Antibody Fv design against a tail terminator

The target is a tail terminator, a type of protein that caps the growing tail of a bacteriophage. Its modeled binding site combines a cluster of acidic side chains with a largely hydrophobic stretch at the C-terminus.

Target sequence: MTDIKARERSAERKEFLGALLTTAIEGGVNYWAQVVEYKWDCDEPYAVLVDCEEAEEDEPERLLVDLDVIARGINKIASGEVGFYNMGYEGDSNTRMLVLNRTNGTDDRLGDYDALDADAVVQVGLFGEIVFG

Starting Fv: VH: QVQLQQSGPRLVRPSQTLSLTCAISGDSITRGRLAWSWIRQSPSRGLEWLGRTILLSRWKNYYAVSVKSRITVNPDTSRNQFTLQLNSVTPEDTALYYCAREKLKPLNNYYIDYWGQGTLVTVSS VL: QSALTQPASVSGSPGQSITISCTGTSSNIGKYDSASWYQQHPDKAPKVLLYDVSKRASGVSSRFSGSKSGNTASLTISGLQAEDQADYHCSSNAGDNLLVFGGGTKLTVL

A model of the two together, with the target as the first chain:
Amino acid sequence: MTDIKARERSAERKEFLGALLTTAIEGGVNYWAQVVEYKWDCDEPYAVLVDCEEAEEDEPERLLVDLDVIARGINKIASGEVGFYNMGYEGDSNTRMLVLNRTNGTDDRLGDYDALDADAVVQVGLFGEIVFG
Amino acid sequence: QVQLQQSGPRLVRPSQTLSLTCAISGDSITRGRLAWSWIRQSPSRGLEWLGRTILLSRWKNYYAVSVKSRITVNPDTSRNQFTLQLNSVTPEDTALYYCAREKLKPLNNYYIDYWGQGTLVTVSS
Amino acid sequence: QSALTQPASVSGSPGQSITISCTGTSSNIGKYDSASWYQQHPDKAPKVLLYDVSKRASGVSSRFSGSKSGNTASLTISGLQAEDQADYHCSSNAGDNLLVFGGGTKLTVL
């Protein structure tokens, strides 16, 4: 599935994935995660999350969210491998995310993404499933 | 602190259903990223992972190939517990049974972070 | 018959280091960075030592370390102590959201 060529992303692809990352970190994940590191204004943006249920432990698990996590998440949602529904939009949410994924967000006729979509992308990229929400 | 307390009969006859219960204290069965599983141990086979249930968008179950035709793991959210049912047992199902909590890690990996005390179940006529 | 192969027994003297191997295939140990290790004293339930190959569970001594090369995960116990005498079990992701265990290793401290 993943090969070395997937890491040489175009600037347009990096910008799309980065926007998903920032949308998730700044608006989507706060109900289940604390953001303990965050670097958004660079070529390789990332965040480190801690599960809120673990936040007061001595050494909570650090969950890295980088562009590879975002790409993995949106690709699985777009393919329909992981079912997904955002009641803020009419129509099939997986299909909307497929169109956004294929066009790096430039075709938003079925709707753009929001913080709920971005959160789902992070969770699927991390865990392979939507675990929270 | 999390504790897993097991209960259930210690003697089961061949062809019957083995049923065990695991009560959870100090944690919630619906807590995210946690799964609830059964493992057994015998001198001849060592530890054998049997299966788990996990709450994602809905309860999902995963079972070892060797037992998947006979096993059911059921959550009971109202009692904060989960059960093992293993149908059509034979003497080869005699083992020390453990319930356990698993933690879901990135890339669909799991590890077991808490174990129950164990219940020795003998299948014999 | 175990999906993962461990030596049946290992022994060492106090103060020495020992290593227990856990060999699987390219479909489990080789594919996933998920190897976990459990310590089991007689008549007790197992308890987690390591997960994700090398990460120690809370409260576990730094004398326990883990590594992986190819299809083999390894548990190393340095500064061996009498209390380390126990059975040691490895596990791994086996694909399809399943887990498998090794056959277990009895460690004797002489």
């Amino acid at each position: 599935m993943t090969d070395i060529k997937a890491r040489e992303r175009s600037a347009e692809r990096k910008e799309f994935l980065g926007a998903l990352l920032t949308t998730a970190i700044e608006g989507g994940v706060n109900y289940w995660a604390q953001v303990v590191e965050y670097k958004w204004d660079c070529d390789e943006p990332y965040a480190v999350l801690v599960d809120c249920e673990e936040a007061e432990e001595d050494e909570p698990e650090r969950l890295l969210v980088d562009l590879d996590v975002i790409a993995r998440g949106i690709n699985k949602i777009a393919s329909g491998e992981v079912g997904f529904y955002n009641m803020g939009y009419e129509g099939d949410s997986n299909t909307r995310m497929l169109v956004l994924n294929r066009t790096n967000g430039t075709d938003d006729r079925l709707g753009d993404y929001d913080a709920l979509d971005a959160d789902a992308v992070v969770q699927v990229g991390l865990f392979g499933e939507i675990v929270f929400g | 602190q999390v504790q897993l307390q097991q209960s259930g009969p210690r003697l089961v006859r061949p062809s019957q259903t083995l049923s065990l219960t695991c009560a959870i204290s100090g944690d919630s069965i619906t807590r995210g990223r946690l799964a609830w599983s059964w493992i057994r141990q015998s001198p001849s086979r060592g530890l054998e992972w049997l299966g788990r249930t996990i709450l994602l968008s809905r309860w999902k179950n995963y079972y070892a190939v060797s037992v998947k035709s006979r096993i059911t793991v059921n959550p009971d959210t109202s009692r904060n517990q989960f059960t093992l049912q293993l149908n059509s047992v034979t003497p080869e199902d005699t083992a020390l049974y453990y319930c356990a909590r698993e933690k879901l890690k990135p890339l669909n990996n799991y590890y077991i972070d808490y174990w129950g005390q164990g219940t020795l179940v003998t299948v014999s006529s | 018959q175990s999906a993962l192969t461990q030596p049946a027994s290992v022994s060492g003297s106090p103060g020495q280091s020992i290593t227990i191997s856990c060999t699987g295939t390219s479909s489990n140990i080789g594919k996933y960075d998920s190897a976990s290790w459990y310590q089991q004293h007689p008549d007790k339930a197992p308890k987690v030592l390591l997960y994700d190959v090398s990460k120690r569970a809370s409260g576990v001594s730094s004398r326990f370390s883990g590594s992986k090369s190819g299809n083999t995960a390894s548990l190393t116990i340095s500064g061996l102590q009498a209390e380390d005498q126990a059975d040691y079990h490895c596990s791994s992701n086996a694909g399809d959201n399943l887990l498998v265990f090794g056959g277990g290793t009895k460690l004797t401290v002489l």

Residues labeled heavy or light belong to the antibody, and numbering is sequential along each chain. All structures and effects on binding described here are computed estimates that have not been tested by experiment.

In the starting model, heavy Arg33 in CDR-H1 forms salt bridges with target Asp51, Glu54 and Glu61 and lies against target Phe127, Val131 and Phe132. Heavy Lys60, Lys103 and Lys105 pair with target Glu129, Glu54 and Glu61, respectively, while light Asp52 sits close to the similarly charged target Glu61. Each round modifies the best design so far, called the incumbent, and is compared with it.

In round 1, heavy Arg31His is predicted to impair binding. This CDR-H1 arginine rests against target Glu53. Histidine is shorter and mostly uncharged, which may suit the acidic surroundings less well, but the variant cannot be placed reliably on the target, so its contacts are unknown. Arginine stays.

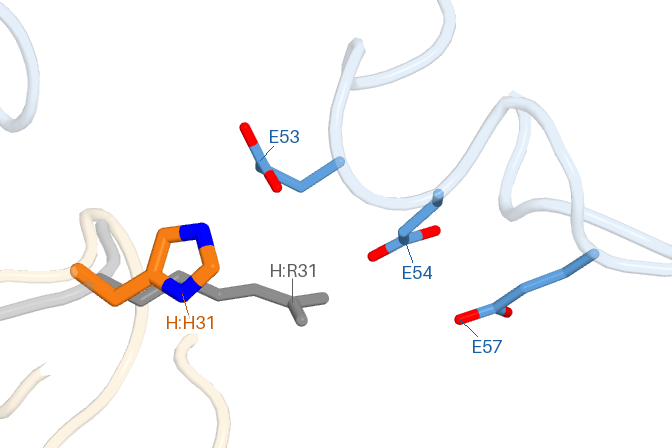
Heavy Arg31His near target Glu53, Glu54 and Glu57, with the old side chain in gray, the new one in orange and target residues in blue. Throughout, dashed lines are the polar contacts of just the one model drawn; the description keeps to bonds found in a majority of the models.

Round 2 tries heavy Leu104Ile in CDR-H3, and predicted affinity is lower. Leucine lies against target Phe127, whereas the variant's binding geometry is uncertain. Isoleucine has the same size but branches nearer the backbone, so shape probably matters here as well as hydrophobicity. The substitution is dropped.

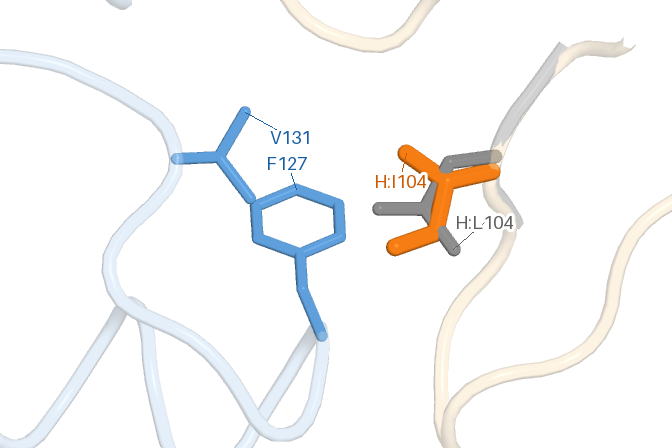
Heavy Leu104Ile beside target Phe127 and Val131.

Heavy Leu56Ile, in round 3, is predicted to destabilize the complex. The CDR-H2 leucine contacts target Glu129 and Val131. The shifted branch may fit that surface poorly, although there is no dependable model of the variant to show it. The starting design remains the incumbent.

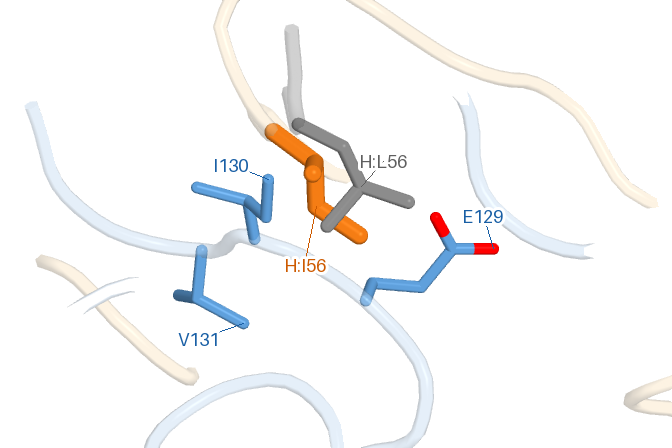
Heavy Leu56Ile with target Glu129, Ile130 and Val131.

Round 4 introduces heavy Gly32Ala, which is predicted to improve binding. Glycine at this CDR-H1 position only grazes target Val131 and Phe132, while alanine settles against Phe132. Heavy Pro106 also gains contact with target Phe127. A little extra nonpolar packing plausibly accounts for the gain, and the variant becomes the incumbent.

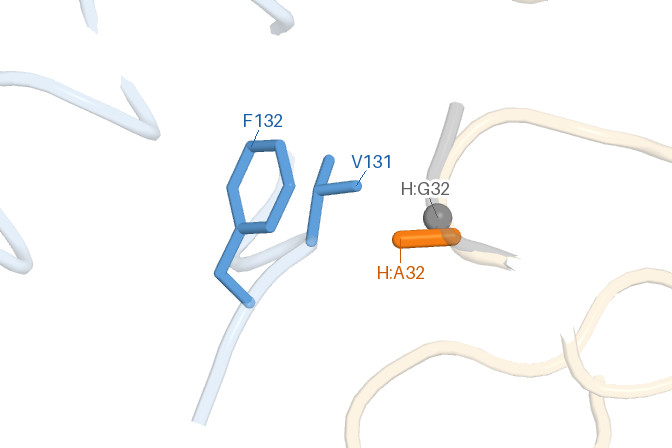
Heavy Gly32Ala next to target Val131 and Phe132.

With heavy Asn108Pro in round 5, predicted affinity is essentially unchanged. The CDR-H3 asparagine brushes target Phe127 and Gly128. Proline makes fuller contact with Phe127, and heavy Pro106 reaches target Leu126, but the added packing brings no clear benefit. The incumbent stands.

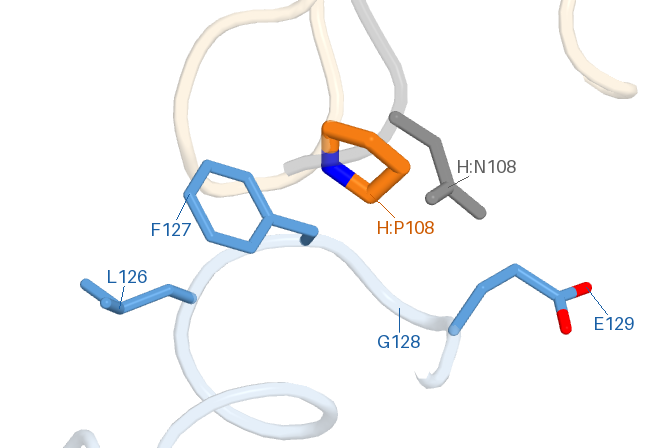
Heavy Asn108Pro alongside target Leu126, Phe127, Gly128 and Glu129.

Round 6 combines heavy Lys103His + Asn108Ile and is predicted to impair binding severely. In the incumbent, heavy Lys103 forms a salt bridge with target Glu54 and heavy Asn108 makes only glancing contact. The variant yields no trustworthy arrangement. Loss of the charge pair is a likely cause, but the isoleucine could also contribute. Neither substitution is kept.

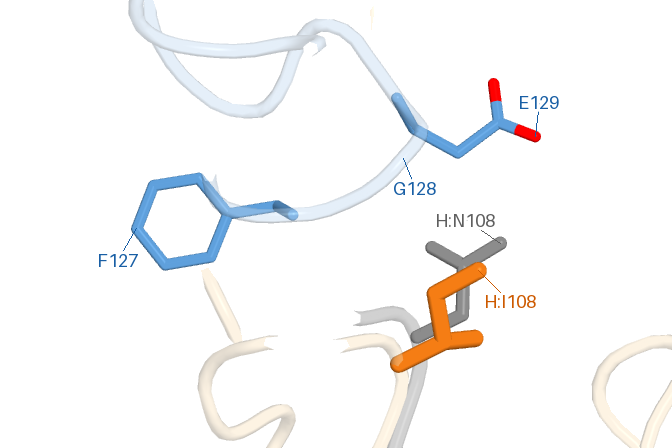
Heavy Asn108Ile near target Phe127, Gly128 and Glu129.

In round 7, heavy Lys105Met is predicted to stabilize the complex. Methionine preserves this CDR-H3 position's packing against target Glu61 but gives up the salt bridge. Heavy Arg33 also loses its bridge to Glu61, and heavy Arg31 loses one to target Glu53. In exchange, target Glu61 gains a hydrogen bond from light Tyr51 and a salt bridge from light Lys55. A neutral side chain seems to leave the glutamate available to the light chain. The substitution is carried forward.

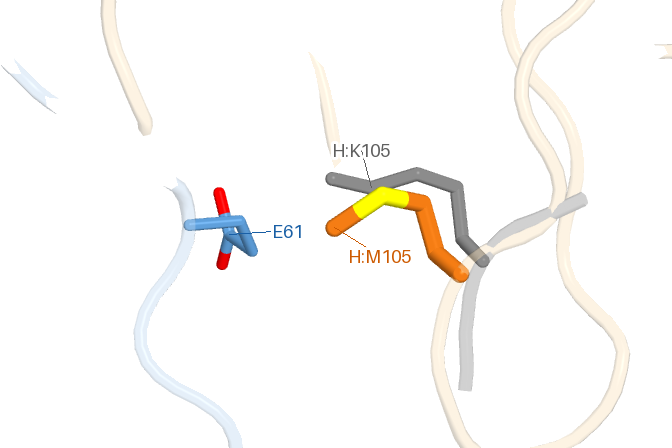
Heavy Lys105Met beside target Glu61.

Round 8 tests heavy Arg33His, and predicted affinity is much lower. The incumbent's arginine bridges to target Asp51 and Glu54 while lying against target Phe127 and Phe132. The variant's placement is unresolved, but histidine probably lacks the reach and charge to serve both the acidic and aromatic parts of the site. Arginine is retained.

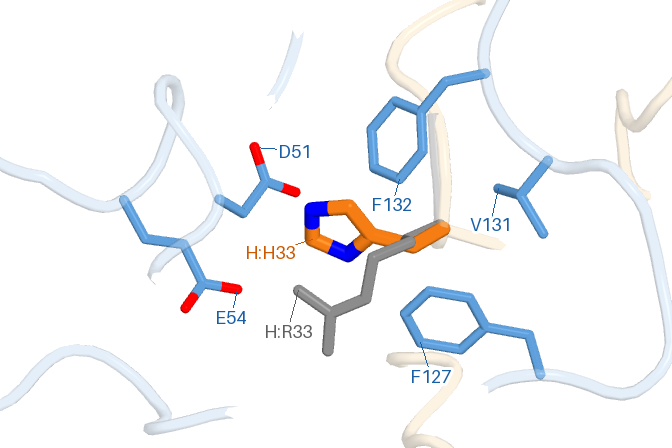
Heavy Arg33His overlaid on the earlier design's pose, with target Asp51, Glu54, Phe127, Val131 and Phe132.

Light Lys55Asp, the CDR-L2 substitution of round 9, is predicted to impair binding. The salt bridge to target Glu61 disappears, aspartate finds no lasting contact, and light Tyr51 loses its hydrogen bond to the same glutamate. Heavy Leu104 gains packing against target Val131, and heavy Asn108 gains a backbone hydrogen bond with target Phe127. These apparently do not make up for the losses, and lysine stays.

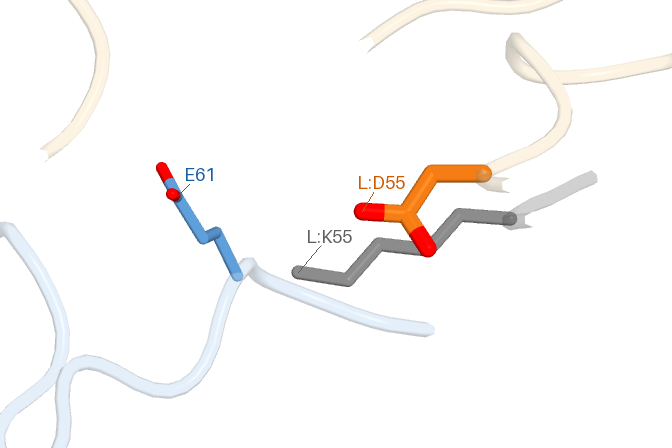
Light Lys55Asp with target Glu61.

Round 10 brings heavy Leu56Tyr + Leu104Gln, a pair predicted to destabilize the complex. Tyrosine contacts target Glu129 and Val131 as leucine does, and glutamine stays against target Phe127 while adding a hydrogen bond to its backbone. The contacts do not explain the decline. Tyrosine's bulk or the cost of burying a polar amide could be responsible, and both substitutions are discarded.

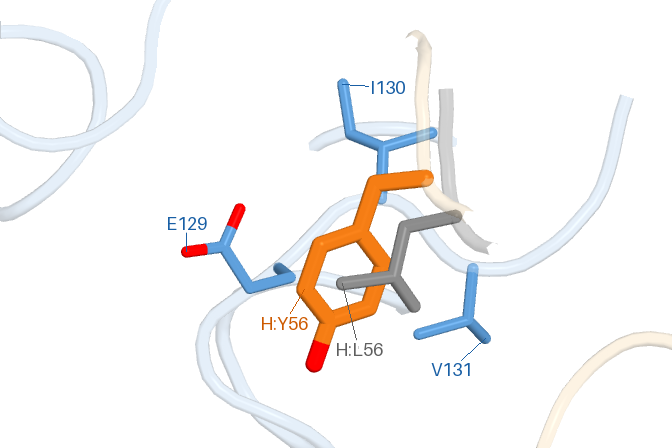
Heavy Leu56Tyr near target Glu129, Ile130 and Val131.

For heavy Leu56Arg + Met105Asp in round 11, predicted affinity is lower. Arginine keeps contact with target Val131 and bridges to target Glu129, but heavy Lys60 loses its own bridge there. Aspartate replaces methionine's packing with a negative charge beside target Glu61, which loses its hydrogen bond to light Tyr51 but is no longer near light Asp52. Heavy Arg31 and Arg33 regain bridges to target Glu53 and Glu61, respectively, and heavy Ala32 reaches target Val131. Repulsion from the aspartate may outweigh these gains, though neither substitution is tested alone. The incumbent is unchanged.

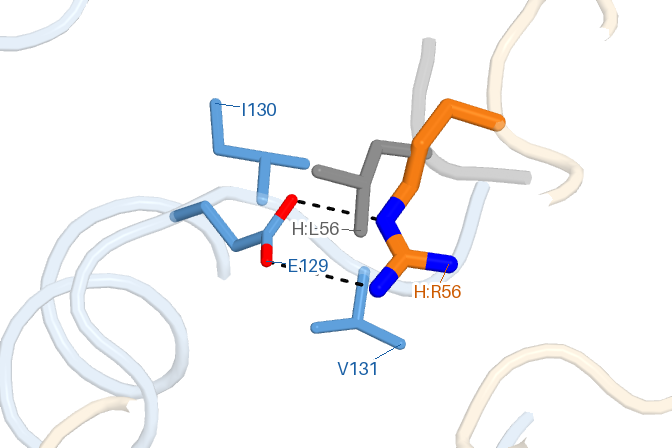
Heavy Leu56Arg with target Glu129, Ile130 and Val131.

Heavy Met105Asn in round 12 is predicted to leave binding about the same. Asparagine rests against target Glu61 as methionine does, suggesting that neutrality matters more here than hydrophobicity. Methionine stays.

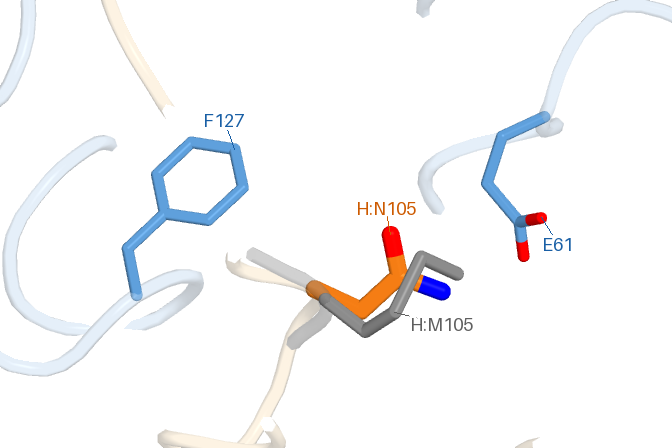
Heavy Met105Asn near target Glu61 and Phe127.

Round 13 makes heavy Leu107Gly + Asn108Pro in CDR-H3, and predicted affinity is higher. Glycine keeps the backbone hydrogen bond to target Leu126, proline turns a glancing contact with target Phe127 into packing, and heavy Arg31 gains a salt bridge to target Glu57. A flexible glycine beside a rigid proline may help the loop fit. Proline alone makes no clear difference on the earlier incumbent of round 5, but glycine is never tried alone, so the credit goes to the pair. Both are adopted.

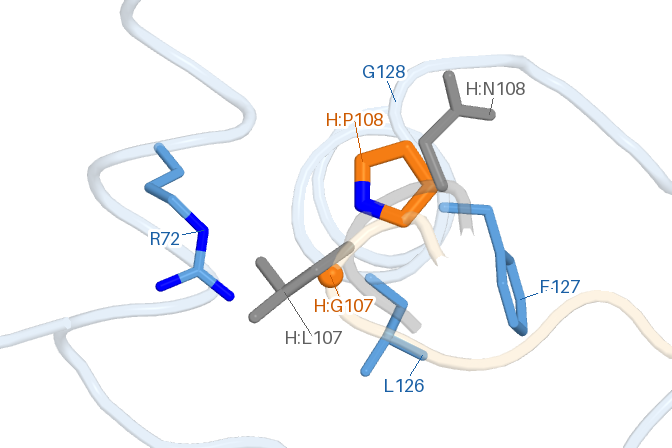
Heavy Leu107Gly + Asn108Pro with target Arg72, Leu126, Phe127 and Gly128.

In round 14, light Asn97Pro has little effect on predicted affinity. Neither residue at this CDR-L3 position engages the target consistently, which may be why. The salt bridge from light Lys55 to target Glu61 is lost without evident cost. The substitution is not kept.

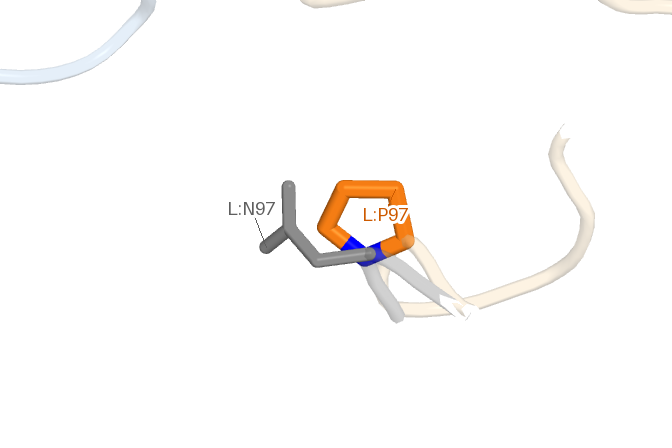
Light Asn97Pro, with no target residue close enough to be drawn.

Round 15 applies heavy Ala32Gly, and the predicted stability of the complex is similar. Alanine's packing against target Phe132 gives way to faint contact with target Asp51, Val131 and Phe132, while heavy Tyr111 gains a hydrogen bond to target Glu61. That bond may compensate, or the methyl group may matter less now than in round 4. Alanine stays.

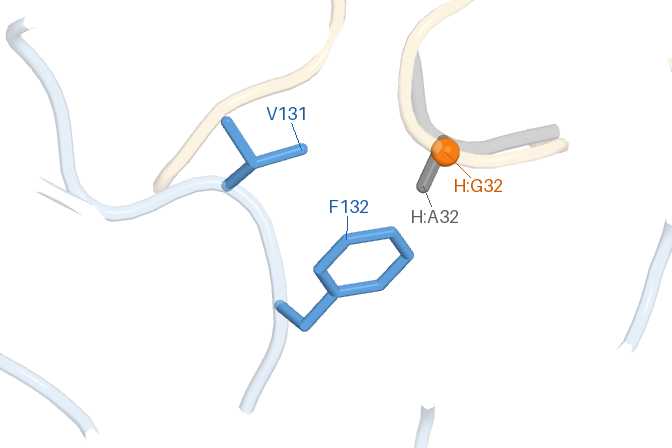
Heavy Ala32Gly next to target Val131 and Phe132.

The best design is the incumbent from round 13, carrying heavy Gly32Ala + Lys105Met + Leu107Gly + Asn108Pro and the original light chain. Its predicted affinity is far higher than that of the starting Fv, and its interface is modeled with confidence.

Final Fv: VH: QVQLQQSGPRLVRPSQTLSLTCAISGDSITRARLAWSWIRQSPSRGLEWLGRTILLSRWKNYYAVSVKSRITVNPDTSRNQFTLQLNSVTPEDTALYYCAREKLMPGPNYYIDYWGQGTLVTVSS VL: QSALTQPASVSGSPGQSITISCTGTSSNIGKYDSASWYQQHPDKAPKVLLYDVSKRASGVSSRFSGSKSGNTASLTISGLQAEDQADYHCSSNAGDNLLVFGGGTKLTVL

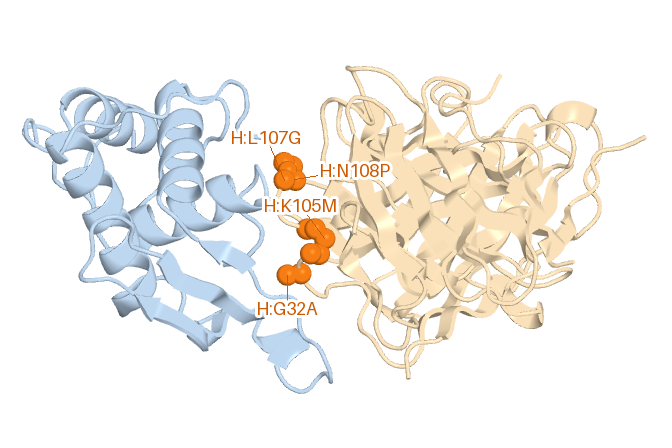
The final complex, with the target in pale blue, the antibody in pale orange and side chains that differ from the start as orange spheres.

Against this target, the predictions favor long, positively charged side chains facing the acidic residues, most clearly heavy Arg33, supported by heavy Arg31, light Lys55 and probably heavy Lys103. Heavy 105 is the exception, where neutral methionine or asparagine suits target Glu61 while the light chain supplies polar partners. Along the target's C-terminal stretch, they favor leucine at heavy 56 and 104, a small residue at heavy 32, and glycine followed by proline at heavy 107 and 108, preserving the backbone hydrogen bond to target Leu126. They argue against histidine in place of the interface arginines, isoleucine at heavy 56 or 104, and added negative charge near target Glu61.